Biochemist: How does a binder grip a site where greasy loop side chains sit among charged ones, with polar backbone to satisfy as well? The target is the actinomycete ribonuclease VapC: MRAYLDSSALIKRAVLEVESEPLAEEIDRLYHAEAMLVSTSLAWTEVARVLRTRTNISYREIADDLRTAMSGIAEHPLDAEIMNLSRRVEPAQLRSLDAIHLAAAIALDADLMVTYDARLAEASTVNGIPVSSPS

The starting design is a 92-residue minibinder: MSLYEFLRRVRKEYPSIPKDKFYAYAEIVYRAKDPEIGAREIVELYLKLNPEEREAFKEMVKETERYAKRNGILLLAELMRELQKILDEIKN

Backbone model:
């Protein structure tokens, strides 16, 4: 089983929000069920940039927080297959970064999309990938 | 100990603080850009608490200052110090 996590989910592992504990419980459950947790290099960038804008801490400290947020998550590079698919995934209104996440989830054969982004969640469902948004 | 882990521990240590007030506090702590503005924002949360909740909240603020000082997070330490001065002047 493969679970794809987008940046909206991974951010809650770096910044404590109301959904952080329910998410941690879901990740723990997935881990104990021997699921492979995956995301792409895009998520690393997105989380890092959120940390830079939401916190007033040094980049070195952000690097530690980023490492914690991504712990246990396999990083997959954005390759040509993912980028090609991201231009074609439905629906047409899906924003570019969400389209890349969805394309990555499809290309990686994800069985689950873990996201808090409503548009990505809807697009994921339409493309046959169940959604988890623990709260 | 990261700020994330610190706040997670504090949440468990002070369960009487209402969930919405705690997470609003955490948001301000993460931003910590301007100690005076941050302190005023947190005071607004504090004023909505009952006396038992206020006592727990003051202890959380003290722990946050200790954490900030121990970890060299200077703006946060200053924010917590300014906040404590204001809270000490407020009658329950």
């Amino acid at each position: 089983m493969r679970a794809y996590l987008d940046s909206s989910a991974l951010i809650k592992r770096a910044v404590l929000e109301v959904e952080s504990e329910p998410l941690a419980e879901e990740i723990d459950r997935l881990y104990h069920a021997e699921a492979m947790l995956v995301s792409t290099s895009l998520a690393w960038t997105e989380v890092a940039r959120v940390l830079r804008t939401r916190t007033n801490i040094s980049y070195r400290e952000i690097a530690d927080d980023l490492r914690t947020a991504m712990s246990g998550i396999a990083e997959h590079p954005l390759d040509a297959e993912i980028m090609n698919l991201s231009r074609r995934v439905e629906p047409a209104q899906l924003r570019s970064l969400d389209a890349i996440h969805l394309a990555a989830a499809i290309a990686l054969d994800a069985d689950l999309m873990v996201t808090y982004d409503a548009r990505l969640a809807e697009a994921s469902t339409v493309n046959g990938i169940p959604v988890s948004s623990p709260s | 100990m990261s700020l994330y882990e610190f706040l997670r521990r504090v949440r468990k240590e002070y369960p009487s603080i209402p969930k919405d007030k705690f997470y609003a506090y955490a948001e301000i702590v993460y931003r910590a850009k301007d100690p005076e503005i941050g302190a005023r924002e947190i005071v607004e949360l504090y004023l909505k608490l009952n006396p038992e909740e206020r006592e727990a909240f003051k202890e959380m603020v003290k722990e946050t200052e200790r954490y900030a000082k121990r970890n060299g997070i200077l703006l946060l330490a200053e924010l917590m110090r300014e906040l404590q001065k204001i809270l000490d002047e407020i009658k329950n």

Structural biologist: It has to cover the nonpolar surface without stranding polar groups. At the start, binder Y4, K19, F22, Y23 and Y30 gather around the target's V15–V18 loop, while binder R8 pairs with target E21. All the structures and outcomes here are computed predictions, not measurements.

Biochemist: In the first round, does the Y23L variant bind more tightly than the start?

Structural biologist: No, predicted binding is far weaker. Y23, in the binder's second helix, lies against target L16, E17 and V18. With leucine, no reliable pose emerges, perhaps because a shorter side chain cannot span all three. The start remains our baseline, the best design so far.

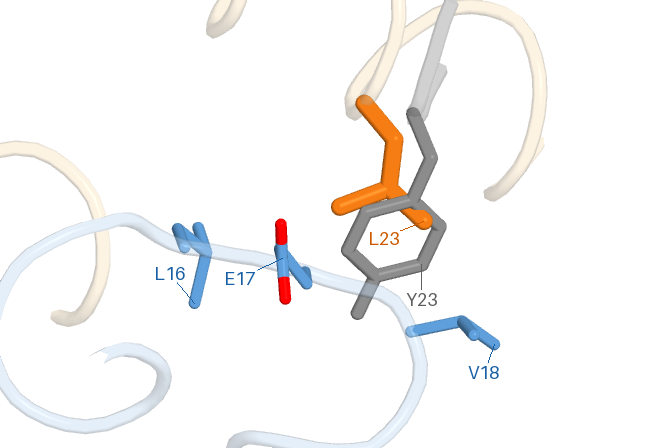
Y23L beside target L16, E17 and V18, with the old side chain gray, the new one orange and target residues blue. Each close-up shows one of several predicted models, with close polar atoms joined by dashes; the text goes by what most predictions agree on, which may be fewer bonds.

Biochemist: Does S2N strengthen the binder's hold?

Structural biologist: Yes, in the prediction it does. The serine, in a loop at the binder's N-terminus, only grazes target D65. Asparagine reaches farther and hydrogen-bonds to it, which plausibly explains the gain. S2N joins the baseline.

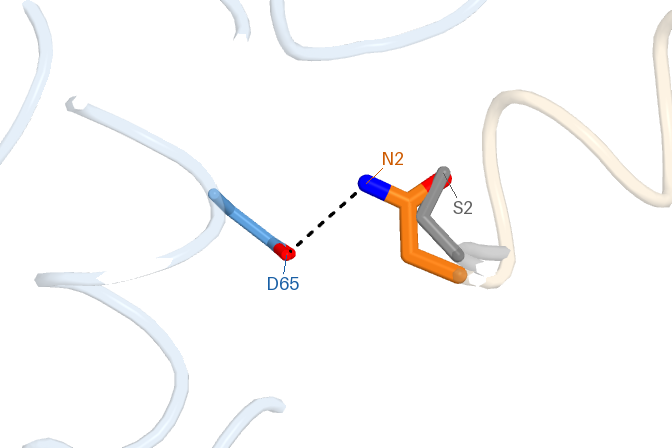
S2N beside target D65.

Biochemist: Does Y4H+K19L compromise recognition?

Structural biologist: Yes, predicted recognition suffers badly. In the baseline, first-helix Y4 covers target R13 through L16 and hydrogen-bonds to the backbone of target K12, while second-helix K19 rests on target V18. The variant has no dependable placement. Histidine's smaller, more polar ring may cover the patch poorly, but I cannot apportion blame between the substitutions.

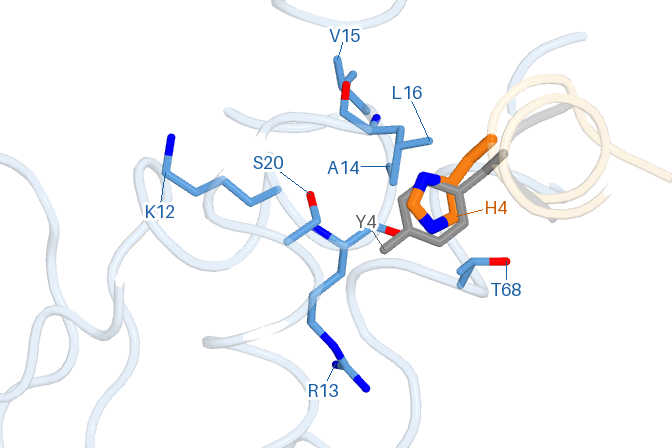
Y4H near target K12 through L16, S20 and T68.

Biochemist: Does Y4F disrupt association?

Structural biologist: No, modelled association is about the same. Phenylalanine gives up the hydrogen bond to target K12, keeps the packing along R13 through L16, and adds S20. The ring seems to matter more than its hydroxyl. The baseline keeps tyrosine.

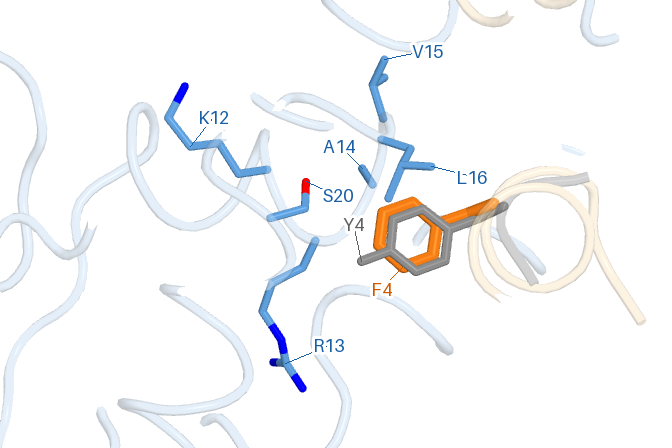
Y4F beside target K12 through L16 and S20.

Biochemist: Does the A32P+K33D variant bind more tightly than the baseline?

Structural biologist: No, it is predicted to bind more weakly. In the binder loop after the second helix, A32 brushes target N56 and K33 packs against it; neither replacement keeps a steady contact. Binder Y30 also loses target T55 and its backbone hydrogen bond with N56, although binder R31 settles against target R54. Proline's rigidity or the reversed charge could be unsettling this loop.

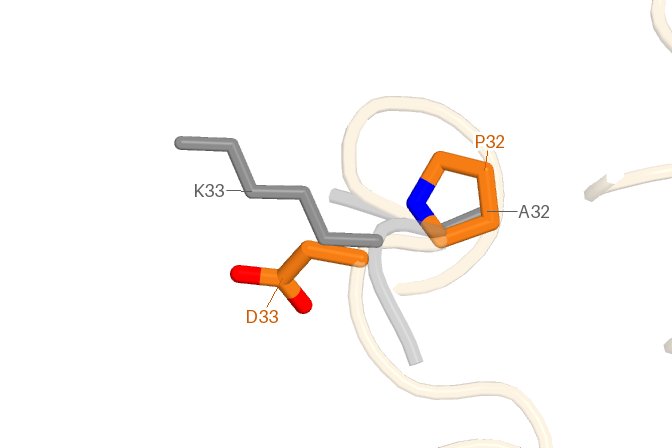
A32P+K33D, with the old binder laid onto the new pose and no target residue near enough to draw.

Biochemist: Does Y23V strengthen the hold?

Structural biologist: No, the computed hold is much weaker. Tyrosine's contacts with target L16, E17 and V18 give way to an uncertain pose. Valine is shorter still than leucine, so it presumably leaves that surface uncovered.

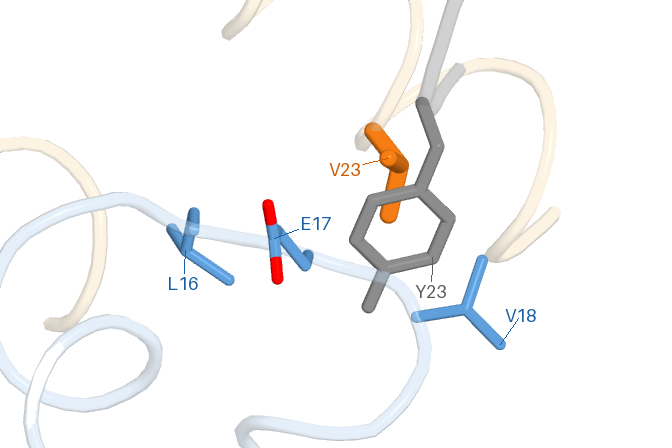
Y23V beside target L16, E17 and V18.

Biochemist: Does Y30T compromise recognition?

Structural biologist: Yes, recognition is predicted to worsen. Second-helix Y30 packs against target V15, L16 and T55, hydrogen-bonds to the L16 backbone, and pairs backbone to backbone with N56. It thus links two target loops. Threonine yields no trustworthy pose; it keeps a hydroxyl but probably lacks the reach.

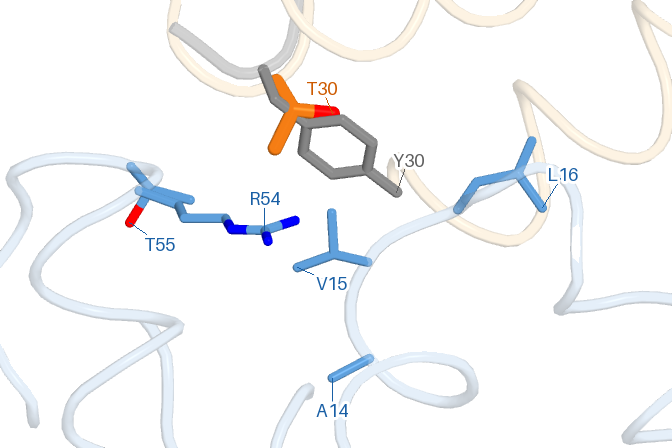
Y30T near target A14, V15, L16, R54 and T55.

Biochemist: Does Y23L disrupt association now that the baseline carries S2N?

Structural biologist: Yes, severely, according to the prediction. Once the ring on target L16, E17 and V18 is gone, the binder again has no clear position. The added hydrogen bond to target D65 apparently cannot compensate.

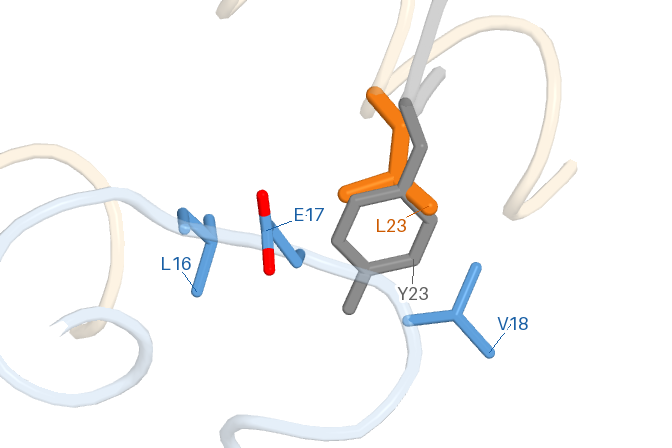
Y23L in the S2N background, beside target L16, E17 and V18.

Biochemist: Does the L7R variant bind more tightly?

Structural biologist: No, expected binding is far weaker. First-helix L7 only skims target L16, so lost contact hardly explains why the arginine variant cannot be placed reliably. A charge may be unwelcome beside that greasy residue, or may disturb the binder's own packing.

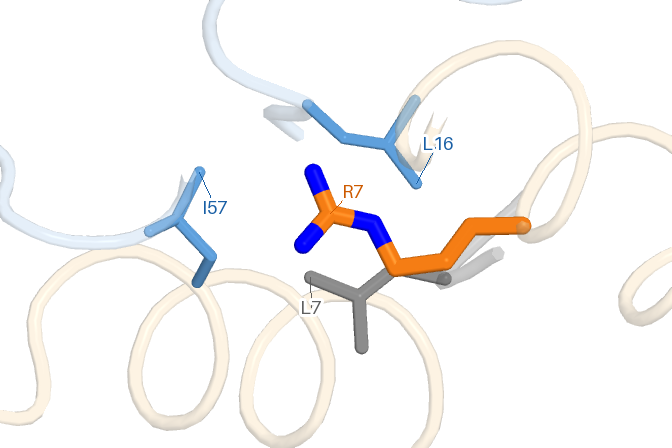
L7R near target L16 and I57.

Biochemist: Does Y23I strengthen the hold?

Structural biologist: No, the modelled hold weakens sharply. Isoleucine gives no convincing arrangement to replace tyrosine's contact with target L16, E17 and V18. Alongside leucine and valine, it suggests that hydrophobicity is insufficient without a broad ring, or possibly its hydroxyl.

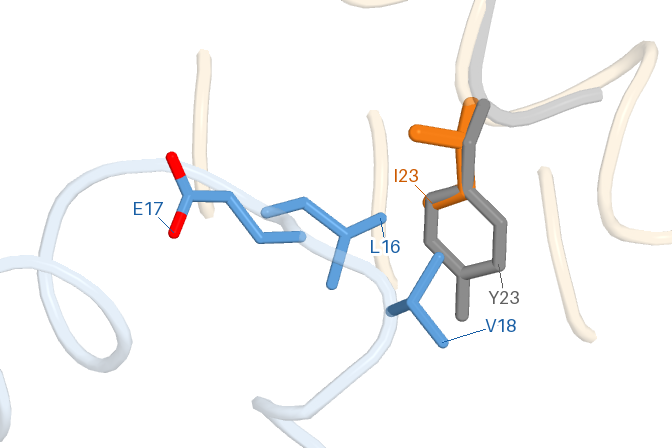
Y23I beside target L16, E17 and V18.

Biochemist: Does I73K compromise recognition?

Structural biologist: No, predicted recognition improves. The isoleucine, in the loop between the binder's fourth and fifth helices, has no lasting target contact. Lysine forms a salt bridge with target E61, so its length and positive charge likely recruit an acidic neighbour. The baseline is now S2N+I73K.

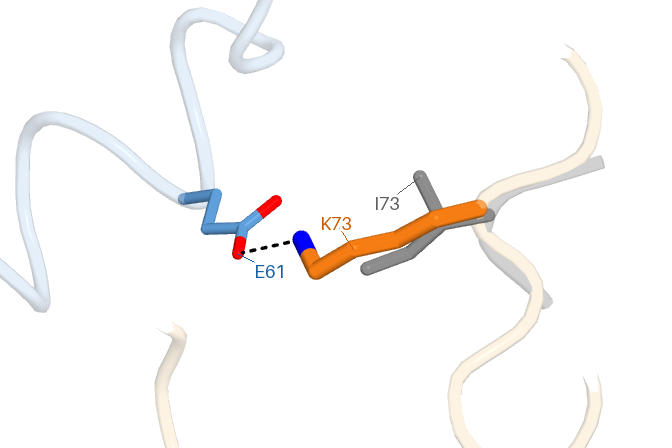
I73K beside target E61.

Biochemist: Does R31T disrupt association?

Structural biologist: No, computed association is essentially unchanged. At the end of the binder's second helix, either side chain only brushes target R54 and N56. Binder V29 and Y30 gain backbone hydrogen bonds to N56, and Y30 reaches target I57. Meanwhile binder Y4 loses its bond to target K12, and binder K33 leaves N56. These shifts may cancel, and the baseline keeps R31.

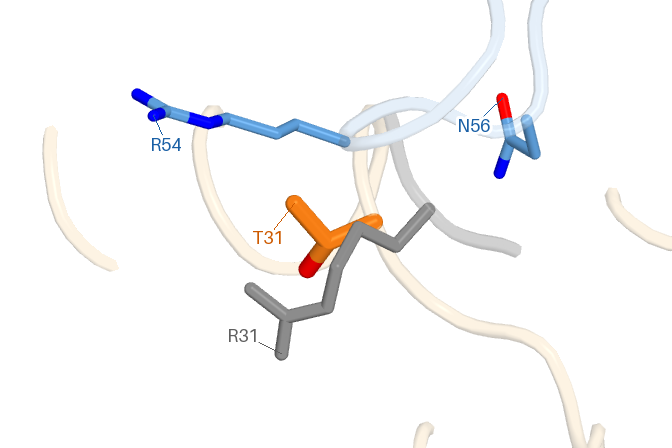
R31T beside target R54 and N56.

Biochemist: Does the A26G variant bind more tightly?

Structural biologist: No, it is predicted to bind far more weakly. A26 makes only light contact with target L16, yet glycine leaves the pose unresolved. Glycine may loosen the helix carrying binder Y23 and Y30, or open a gap beside L16; the contacts alone do not say.

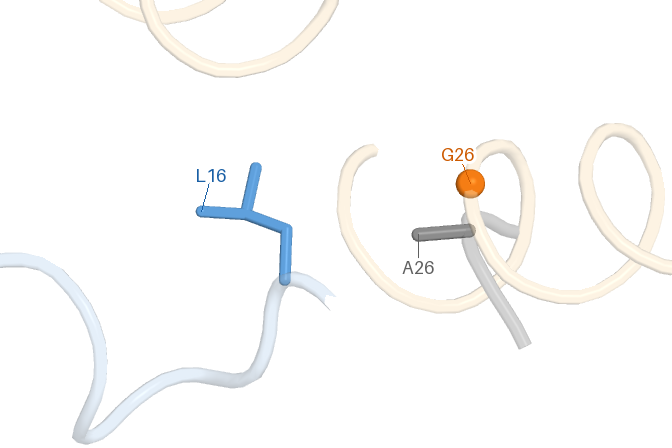
A26G beside target L16.

Biochemist: Does Y30E+R31Y strengthen the hold?

Structural biologist: No, the expected hold is much weaker. No credible pose replaces Y30's link between the target loops or R31's glancing contact with target R54 and N56. I suspect glutamate beside nonpolar target V15 and L16, since Y30T also hurts and R31T is tolerated, but the new tyrosine could contribute.

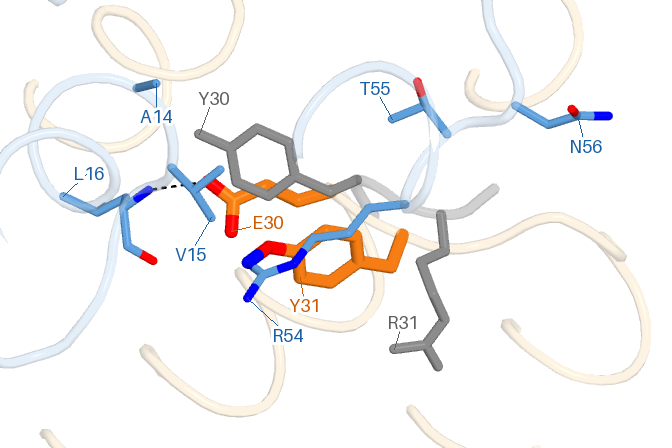
Y30E+R31Y near target A14 through L16 and R54 through N56.

Biochemist: Does R70Q+L75F compromise recognition?

Structural biologist: No, predicted recognition improves greatly. Position 70, in the binder's fourth helix, has no steady target contact before or after. In the fifth helix, L75 only grazes target N56, whereas phenylalanine packs against it, as a flat ring can against an amide. Binder V29 and Y30 gain backbone hydrogen bonds to N56, and Y30 picks up target I57, while binder N2 loses its hydrogen bond to target D65.

Those V29 and Y30 contacts also appear with R31T, without net benefit. The ring is therefore an appealing explanation, but neither substitution is tested alone. Both enter the baseline.

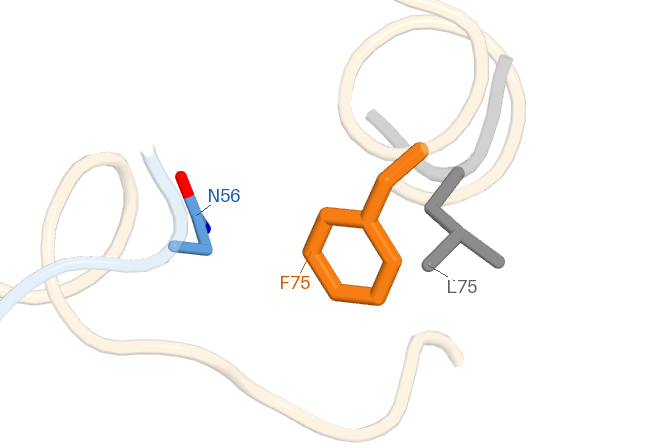
L75F beside target N56.

Biochemist: Does Y23M+F75Q disrupt association?

Structural biologist: Yes, modelled association is far poorer. The binder loses one ring from target L16, E17 and V18 and another from N56, and its placement becomes uncertain. Flexible methionine may fall short like the other replacements at 23, so this round cannot establish what F75 contributes.

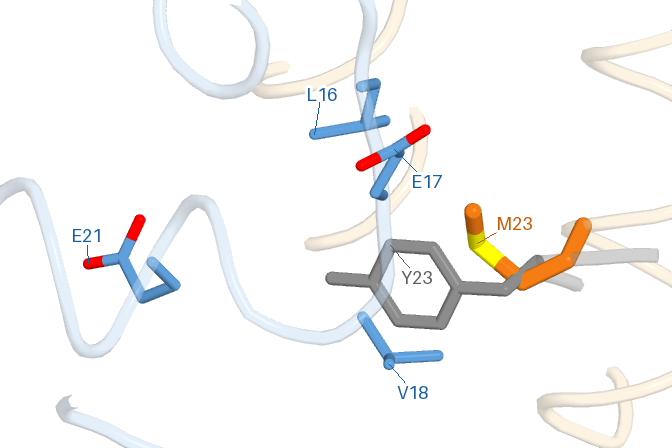
Y23M near target L16, E17, V18 and E21.

Biochemist: Does Y4F bind more tightly than the present baseline?

Structural biologist: No, predicted binding is essentially unchanged. Here tyrosine already lacks the bond to target K12, and both rings cover target R13 through L16 and S20. Again the hydroxyl looks dispensable, and the baseline stands.

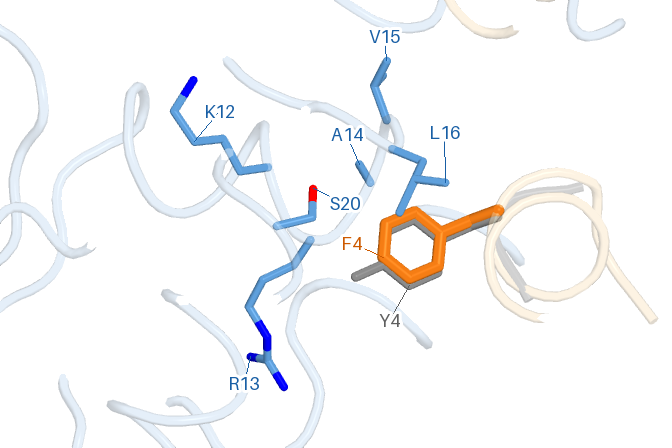
Y4F in the updated baseline, beside target K12 through L16 and S20.

Biochemist: Which design is best overall?

Structural biologist: S2N+R70Q+I73K+L75F, with a confidently modelled interface and far better predicted binding than the start: MNLYEFLRRVRKEYPSIPKDKFYAYAEIVYRAKDPEIGAREIVELYLKLNPEEREAFKEMVKETERYAKQNGKLFLAELMRELQKILDEIKN

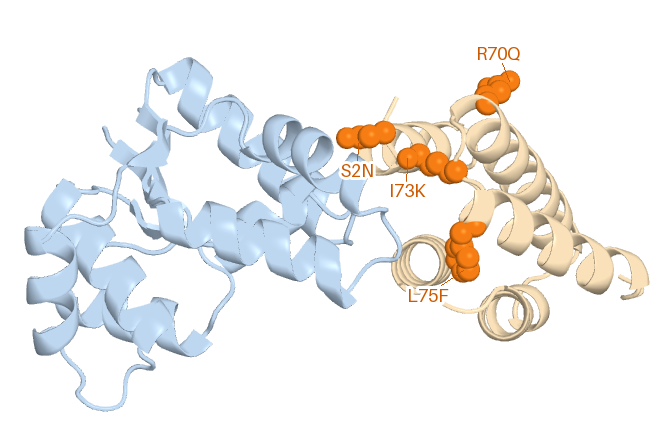
The final complex, with the target pale blue, the binder pale orange and side chains differing from the start as orange spheres.

Biochemist: So what does this target want from a binder?

Structural biologist: The predictions favor aromatic cover around target L16: tyrosine or phenylalanine at binder position 4, and tyrosine at 23 and 30. Binder F22, K19 and the R8 salt bridge to target E21 persist too, though none is tested alone.

Around target N56, they favor backbone hydrogen bonds from binder V29, Y30 and A32, with K33 and F75 packed alongside, the latter supported only together with Q70. At the edges, they favor lysine at binder 73 for target E61 and asparagine at 2 near target D65.

They disfavor aliphatic side chains at binder 23, threonine at 30, arginine at 7 and glycine at 26, as well as the pairs Y4H+K19L, A32P+K33D, Y30E+R31Y and Y23M+F75Q. Even positions with little target contact can be costly to change when they border target L16.